# Mutating a nanobody against a HEPN AbiU2-like protein

The starting design is a 117-residue nanobody that sits against a mostly helical surface of its target, a HEPN AbiU2-like domain-containing protein from Gammaproteobacteria.

Target sequence: MEKKNKLSVDEIVESMLSSVCETSNSERVWRVLIDPVMHLEFKTQFNMYSSFMLTTSRSTFATLLMGLSRISDDQNNSMSIPKLLELAESDSNSVEIEELRHKYSDLNKTWQSLKHIRHNVYAHISANTTEFSAFERAGVTPNDLTEAANVTKEIVLSVYDLLGYDSAPYKNLHVDAKLDLQKLFRNLKAGRDVRLSGA

Starting nanobody: QVQLQESGGGLVQPGGSLRLSCAASGSTSSIALIGWYRQAPGKQRELVAAIESDGTTRYADSVKGRFTISRDNAKNTVYLQMNSLKPEDTAVYYCTADSAWQPFDYWGQGTQVTVSS

In silico complex, binder last:
Amino acid sequence: MEKKNKLSVDEIVESMLSSVCETSNSERVWRVLIDPVMHLEFKTQFNMYSSFMLTTSRSTFATLLMGLSRISDDQNNSMSIPKLLELAESDSNSVEIEELRHKYSDLNKTWQSLKHIRHNVYAHISANTTEFSAFERAGVTPNDLTEAANVTKEIVLSVYDLLGYDSAPYKNLHVDAKLDLQKLFRNLKAGRDVRLSGA
Amino acid sequence: QVQLQESGGGLVQPGGSLRLSCAASGSTSSIALIGWYRQAPGKQRELVAAIESDGTTRYADSVKGRFTISRDNAKNTVYLQMNSLKPEDTAVYYCTADSAWQPFDYWGQGTQVTVSS
Repeated sequence: MEKKNKLSVDEIVESMLSSVCETSNSERVWRVLIDPVMHLEFKTQFNMYSSFMLTTSRSTFATLLMGLSRISDDQNNSMSIPKLLELAESDSNSVEIEELRHKYSDLNKTWQSLKHIRHNVYAHISANTTEFSAFERAGVTPNDLTEAANVTKEIVLSVYDLLGYDSAPYKNLHVDAKLDLQKLFRNLKAGRDVRLSGA
Repeated sequence: QVQLQESGGGLVQPGGSLRLSCAASGSTSSIALIGWYRQAPGKQRELVAAIESDGTTRYADSVKGRFTISRDNAKNTVYLQMNSLKPEDTAVYYCTADSAWQPFDYWGQGTQVTVSS
């Protein structure tokens, strides 16, 4: 039997599910770190710990871009969403698979901009780099990247369900980054207020 | 990559008015929010007013009704109209701009506002 030398569609979808979950969680952390309302409310905490905040923002953004690039790679030897949909399609699910193809193609602007951004640029997208200018020139916003992460996770979960698996554990697996960061900053503010009061 | 230049500070009597300007230049399309912070001697910088890219304005409670933030998109300039000035408004006023893509902000050099008899 040679089947362990080729990945089944079941093995591919499970691997991609892990990847889209990681991408989604990195996106959630990245979005709260760049949120102007969070910056306004917690300006002191952002500035006081700016190296940590910037490094974390850069790392989560890089993970997001690498994850989105991997699943949108149109090379035949990759674990991409177009390839997953091709491998998962059957006579019994053809309508559902075509709906997922439509959701994927609705993001074509984002996929095209990712193709134009070199892989080695992702590794060096730290503060004030020209990489943000490339997204801006393509008309791609942070919200477009959020939508891509959310939609691609939805697509992979839908394929998981269509193959007869239970996606519910993965739907409930997410980071509440905004609430967690608000709690952290409130604790840091309270600790600073105690120190400045002489206690 | 973004430069902020404040102007309009000075000495004014209590009850007087000043208008601060913040001219932004460089890669201004990456900005999500422009605001004014102030720092009085011995105190921390505090928010005064901010304007988001969608036009939403925000004010500190201590300046509501007295200060107005606005912008002229054609000039890439944000204004802070300060009316009914009080001695406690004495501070260095900083223009700041927040990035749309990372938790990085830009600061002007500051302009002194002194409210004194």

Residues are numbered sequentially along each chain, not by an antibody scheme. Every structure and outcome here is a computational prediction, untested in the laboratory.

The nanobody's CDR3 makes most of the contact. Its W101 lies among the target's W30, F61, F132, F135, V140, T141, P142 and L145, with a hydrogen bond to E136 and a backbone hydrogen bond to W30. Next along the loop, Q102 meets the target's L54 and F132, and P103 rests on F46, M53, L54 and S57. The binder's D98 and D105 both form salt bridges with target K43.

In CDR1, S29 hydrogen-bonds to target E136, while A32 and L33 lean on P36. Framework residues Y37 and L47 touch the target's K43 and L40, respectively. All mutations are in the binder.

## Round 1: S29->R/W101->S

S29 hydrogen-bonds to target E136, and W101 occupies the aromatic pocket around target W30 and F132. The double mutant ranks worse than the start and has no reliable pose. Serine would leave the pocket largely empty, a plausible cause, though the arginine may contribute.

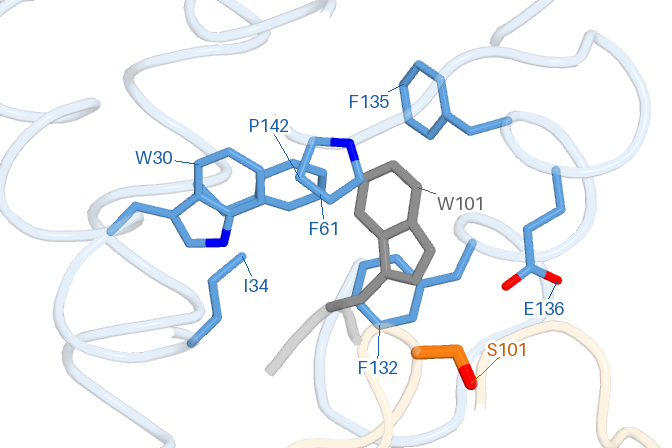
W101->S, laid onto the earlier design's pose near target W30, F61 and F132, with the old side chain gray, the new one orange and target residues blue. The close-ups each come from a single predicted structure, whose polar contacts are dashed; only those that persist from model to model count as bonds in the text.

## Round 2: Y106->K

Y106, in CDR3, has no consistent contact with the target. Lysine here is predicted to be deleterious, and the binder's placement is uncertain. No lost contact explains this; the tyrosine may support the loop itself.

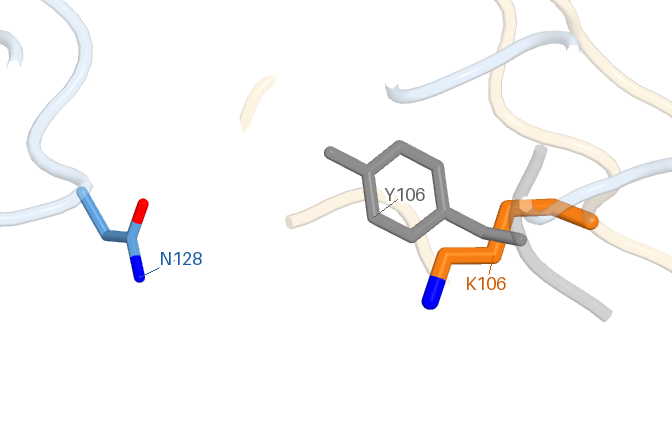
Y106->K, with target N128.

## Round 3: F104->L/D105->P

F104 grazes target H39, and D105 pairs with target K43. This variant underperforms in silico, without a dependable pose. Proline removes the charge and restricts the backbone, either of which could matter, but its effect cannot be separated from the leucine's.

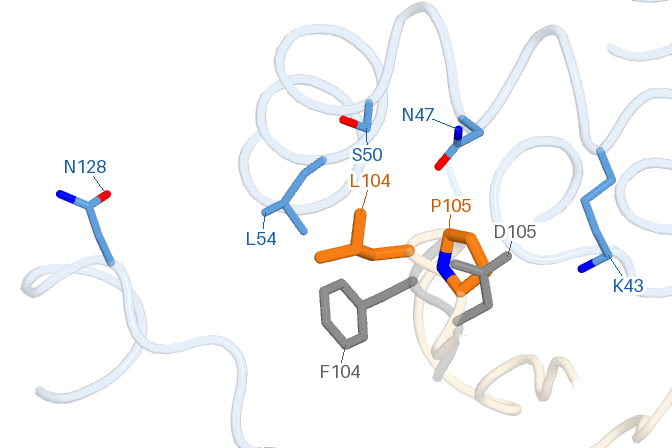
F104->L/D105->P, with target K43, N47 and L54.

## Round 4: S29->N/S99->R

S29 bonds to target E136, while S99 in CDR3 only brushes target I34. Predicted affinity is lower, and no convincing arrangement emerges. Larger side chains may fit poorly where these small serines sit.

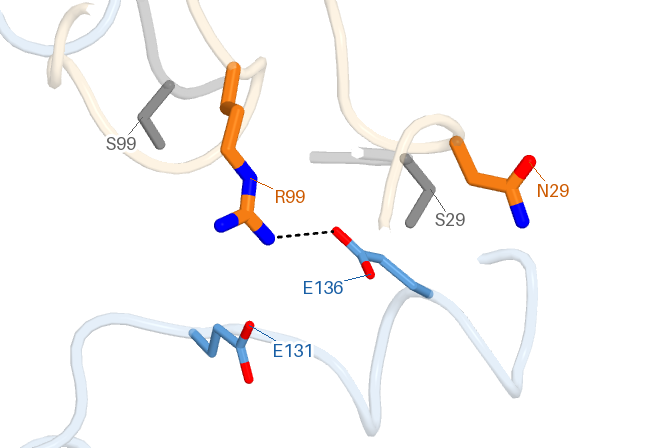
S29->N/S99->R, with target E131 and E136.

## Round 5: D98->E/W101->D

D98 forms a salt bridge with target K43, and W101 fills the pocket. The pair ranks worse and cannot be placed with confidence. Glutamate preserves the charge at 98, so suspicion falls on aspartate at 101, which would put a small, charged group in a greasy cavity near target E136.

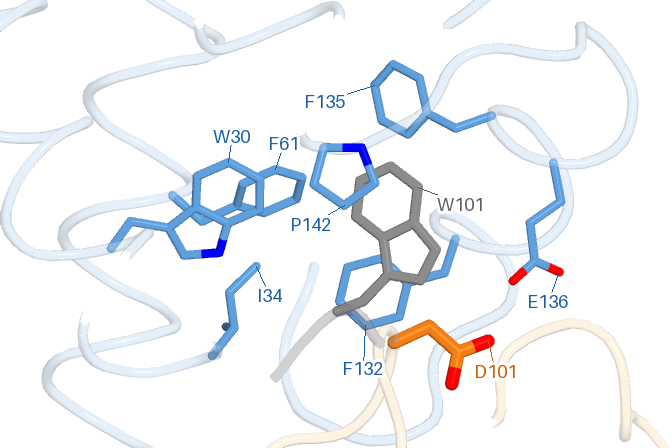
W101->D, laid onto the earlier design's pose, with target W30, F132 and E136.

## Round 6: Y106->M

The binder's Y106, which makes no lasting target contact, now becomes methionine. The mutation is predicted to be deleterious, leaving the pose unresolved. Since both a charged and a nonpolar replacement fall short, the ring may have a structural role.

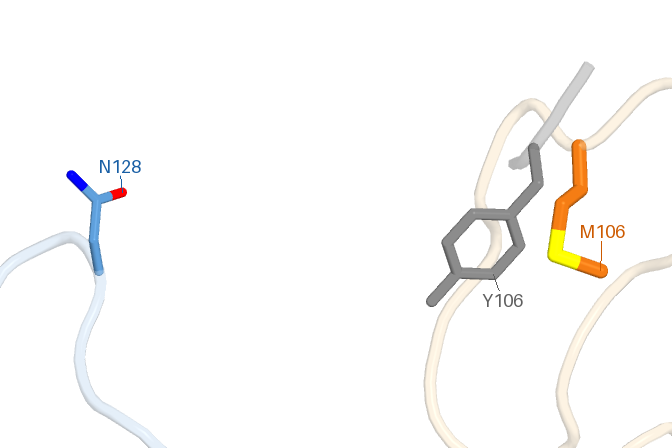
Y106->M, with target N128.

## Round 7: L33->V/D105->E

The binder's L33 leans on target P36, and D105 pairs with target K43. Predicted affinity drops, with no trustworthy pose to inspect. The shorter valine might lose its reach to P36, but this pairing cannot assign the cause.

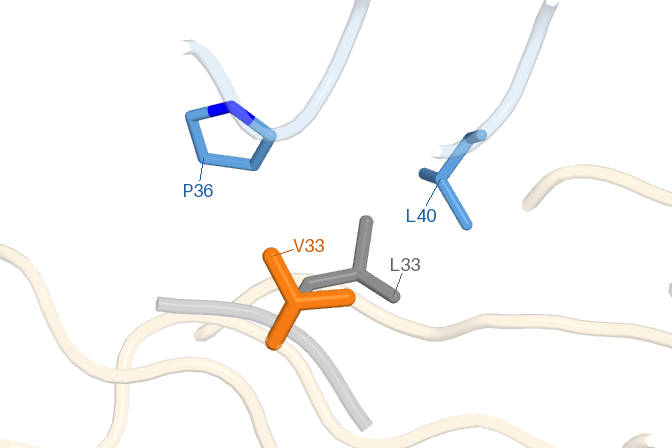
L33->V, with target P36 and L40.

## Round 8: W101->Y/D105->E

Here the pocket-filling W101 changes along with D105, a partner of target K43. The variant underperforms the starting design in silico, and its position is uncertain. Tyrosine is aromatic but smaller, and may match neither the shape nor the hydrogen bonding of tryptophan.

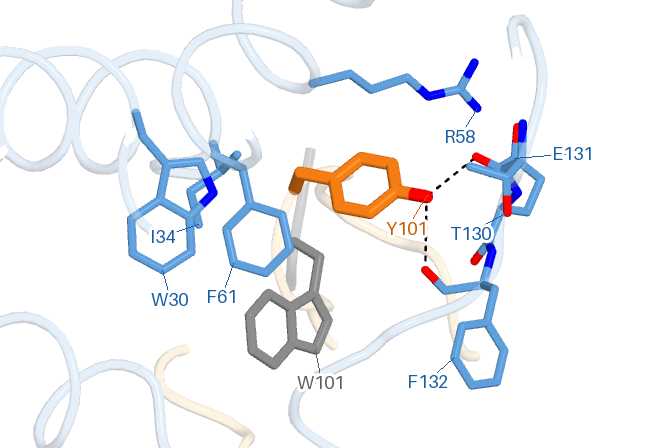
W101->Y, with target W30, F61 and F132.

## Round 9: Q102->L

Q102 lies against the target's L54 and F132. Leucine ranks worse and yields no settled pose, so the start remains the running best. Despite those nonpolar neighbors, the site may need a polar tip, as the target's S57 and R58 are close.

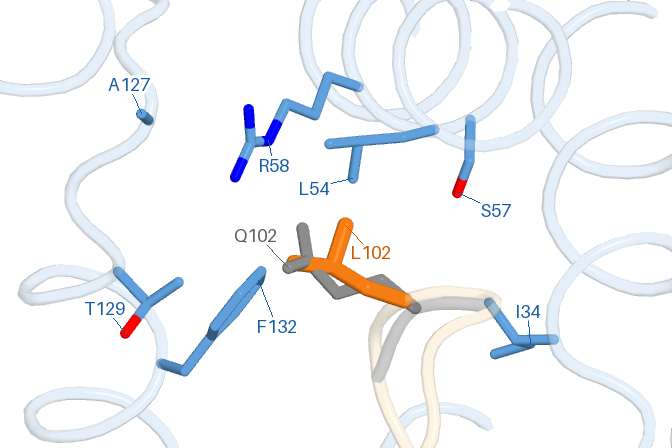
Q102->L, with target L54, S57, R58 and F132.

## Round 10: D54->G/D98->L

The binder's D54, in CDR2, has no regular target contact, while D98 pairs with target K43. Predicted affinity is far higher, and this variant becomes the running best.

L98 gives up the salt bridge and packs against the target's P36 and H39, while G54 stays out of contact. The binder's W107 gains contact with target K43, and its A32 and L33 lose P36. Covering the proline and histidine rings with a nonpolar side chain plausibly outweighs the lost bridge, especially with D105 still serving K43. The glycine may also help, as neither mutation is tested alone.

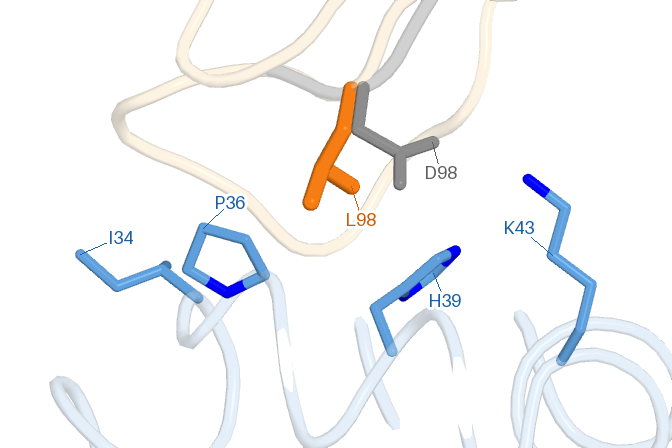
D98->L, with target P36, H39 and K43.

## Round 11: Q102->E/D105->E

In the running best, Q102 touches target L54 and F132 and hydrogen-bonds to S57. D105 packs against and bonds to both target H39 and K43. The double mutant outperforms it in silico and is carried forward.

E102 keeps the packing and trades the S57 bond for a salt bridge with target R58. E105 retains the K43 bridge and the packing on H39, but not the H39 hydrogen bond. The binder's L33 regains target P36, while Y37 and W107 lose contacts with target L40 and K43, respectively.

The new charge pair is a likely contributor and fits leucine's poor showing at 102. D105->E also appeared in rounds 7 and 8, with other partners and another background, so its own effect remains unclear.

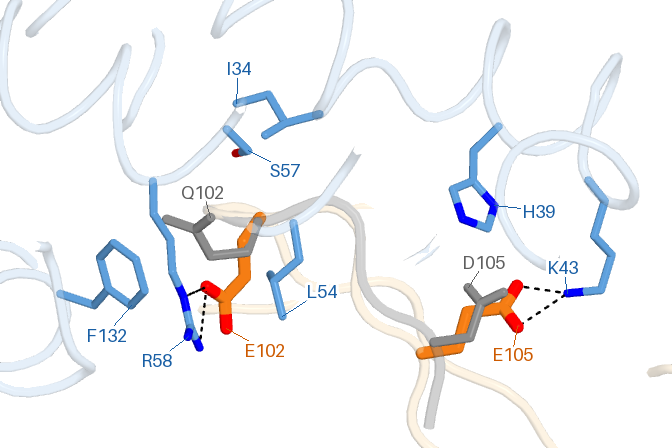
Q102->E/D105->E, with target H39, K43, R58 and F132.

## Round 12: S30->D/P103->V

The backbone of the binder's S30 hydrogen-bonds to target E136, and P103 sits on target F46, M53, L54 and S57. The result ranks far worse than the running best.

D30 puts a negative charge beside E136, and W101 loses its hydrogen bond to that residue. V103 touches the target's L33 and F46 but leaves proline's other partners behind. Repulsion and poorer packing could both contribute.

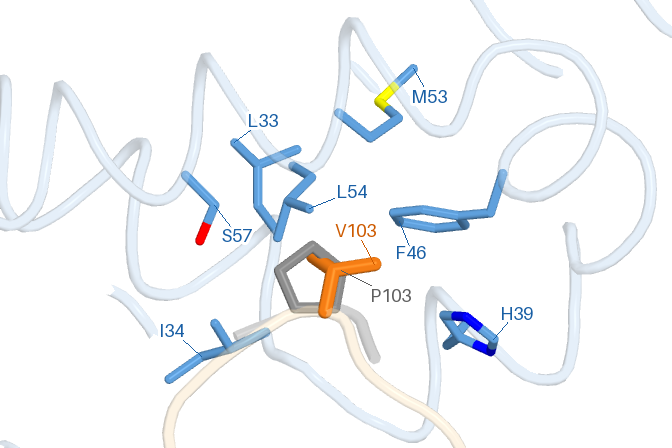
P103->V, with target L33, F46, M53 and L54.

## Round 13: F104->V

By now, the binder's F104 makes no steady contact with the target. Valine is predicted to be beneficial, and joins the running best.

V104 only skims target L54, but neighboring E105 gains hydrogen bonds to target H39 and N47. The benefit therefore looks indirect: a compact, β-branched residue may let the loop settle more favorably. Leucine at this position, in round 3, came with a proline at 105 and offers no clean comparison.

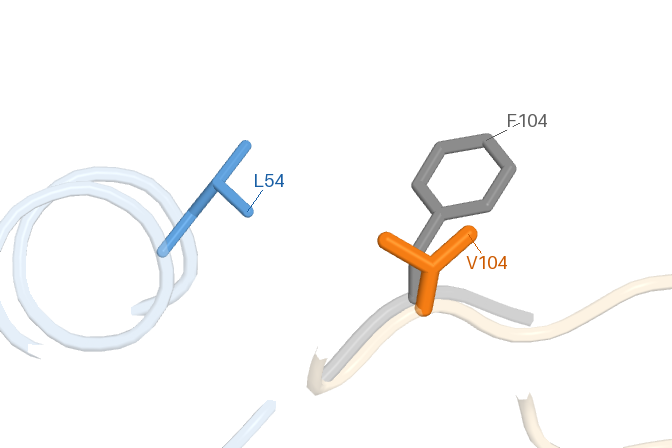
F104->V, with target L54.

## Round 14: L33->P/R58->K

The binder's L33 packs on target P36 and L40, and its own R58, in CDR2, lightly touches target V37 and L40. Predicted affinity falls.

P33 makes no stable contact, and K58 only grazes L40. The binder's A50 and E52 pick up target L40 and V37, respectively, but E105 loses its hydrogen bonds to H39 and N47. Losing the leucine's packing is a reasonable explanation, though not an isolated one.

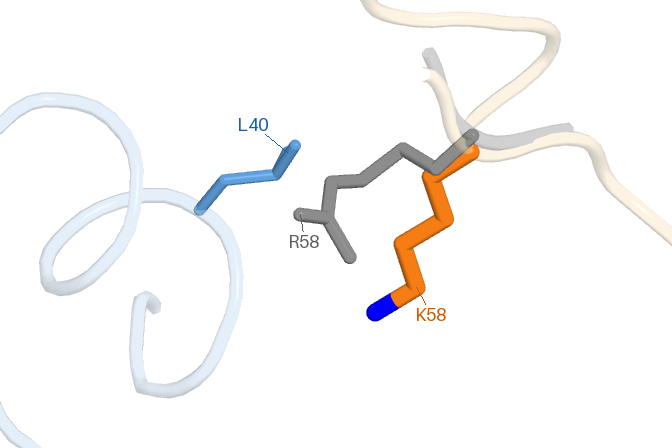
R58->K, with the old binder laid onto the new pose, beside target L40.

## Round 15: L33->F/L98->Y

Both binder leucines cover target P36, with L33 also reaching L40 and L98 reaching H39. The aromatic pair underperforms by a wide margin in silico.

F33 keeps only P36, Y98 shifts to H39 and L40, and E105 again loses its hydrogen bonds to H39 and N47. The rings may be too bulky for this patch, displacing CDR3.

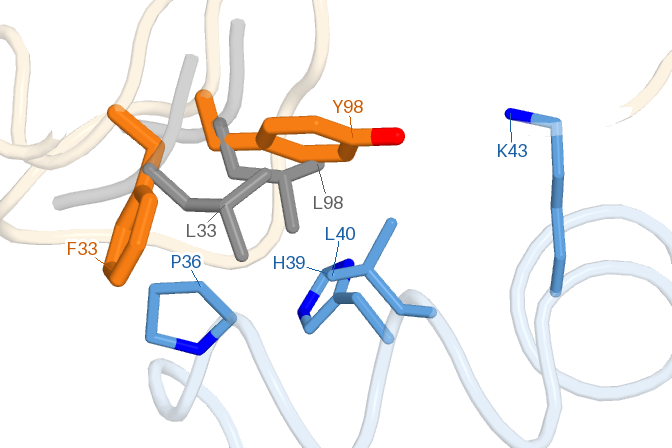
L33->F/L98->Y, with target P36, H39 and L40.

## Round 16: R58->V/L98->M

The binder's R58 sits at the fringe of target V37 and L40, while L98 contacts P36 and H39. This combination ranks worse.

V58 just reaches L40, M98 keeps H39 but loses P36, and E105 loses its bond to target N47. Leucine's branched shape may suit the site better than methionine's flexible chain, although the valine could share responsibility.

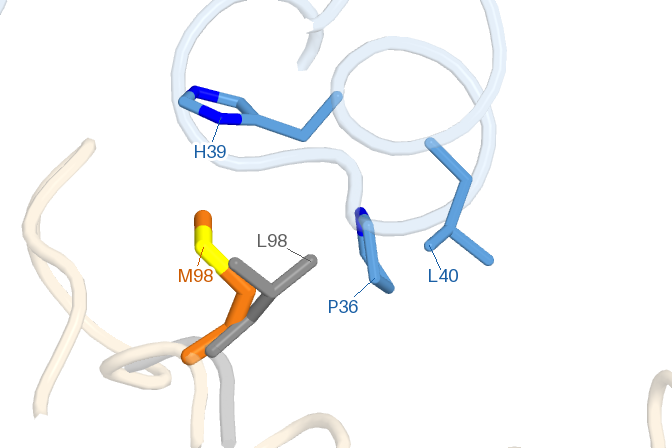
L98->M, with target P36, H39 and L40.

## Round 17: E52->L/S99->N

E52, in CDR2, brushes target V37, and S99 brushes target I34. Together the mutations are predicted to be neutral, and the running best stands.

L52 packs on target P36 and the binder's A50 gains L40, while N99 has no steady contact and E105 loses N47. Small gains and losses may cancel, and the N47 bond alone seems not to be decisive.

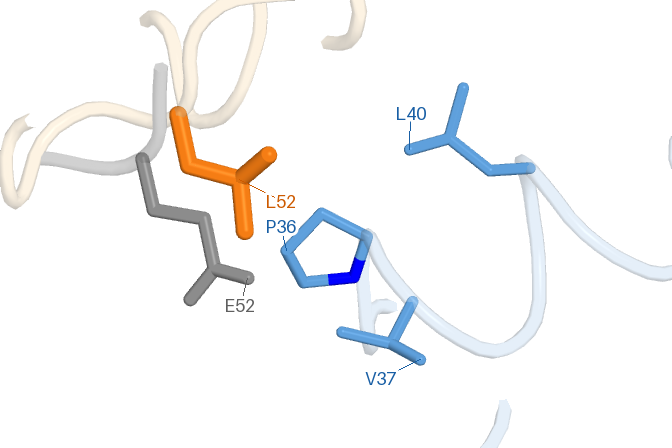
E52->L, with target P36, V37 and L40.

## Round 18: S30->K/P103->L

The binder's S30 is in marginal contact with target E136, and P103 rests on target F46, M53, L54 and S57. Predicted affinity is far lower, and no credible pose is found.

Lysine could in principle complement E136, so charge repulsion cannot explain both this round and round 12. Both remove P103, whose ring may supply fit and rigidity, but both also remove S30.

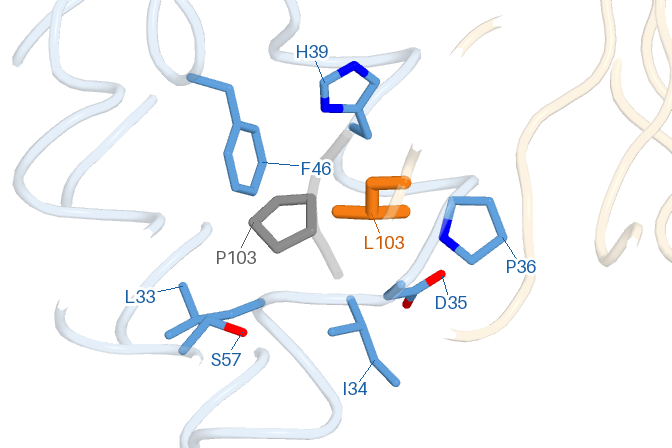
P103->L, with target H39, F46 and S57.

## The final design

The best design overall comes from round 13 and carries D54->G/D98->L/Q102->E/F104->V/D105->E. It ranks far better than the start, and its interface is predicted with confidence.

Final nanobody: QVQLQESGGGLVQPGGSLRLSCAASGSTSSIALIGWYRQAPGKQRELVAAIESGGTTRYADSVKGRFTISRDNAKNTVYLQMNSLKPEDTAVYYCTALSAWEPVEYWGQGTQVTVSS

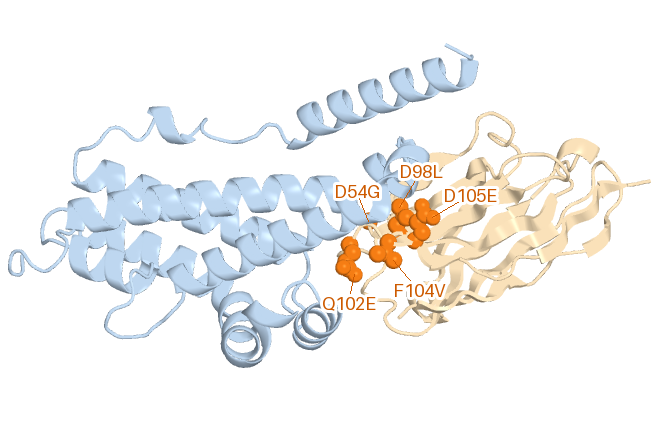
The final complex, with the target pale blue, the binder pale orange and side chains that differ from the start as orange spheres.

## What this target wants from a binder

The predictions favor an interface carried by CDR3, with tryptophan at 101 in the pocket around target W30, F61 and F132, and proline at 103 against target F46, M53 and L54. Every variant replacing either ranks worse, although each also carries a second mutation.

Around this core, they favor glutamates at 102 and 105 to pair with the target's R58 and K43, with a compact valine at 104. Leucines at binder positions 33 and 98 suit the patch formed by target P36, H39 and L40.

The modelled results argue against aromatic bulk on that patch, a purely nonpolar residue at 102 and a negative charge beside target E136. They also favor keeping the binder's Y106, even though it makes no steady contact in the starting design.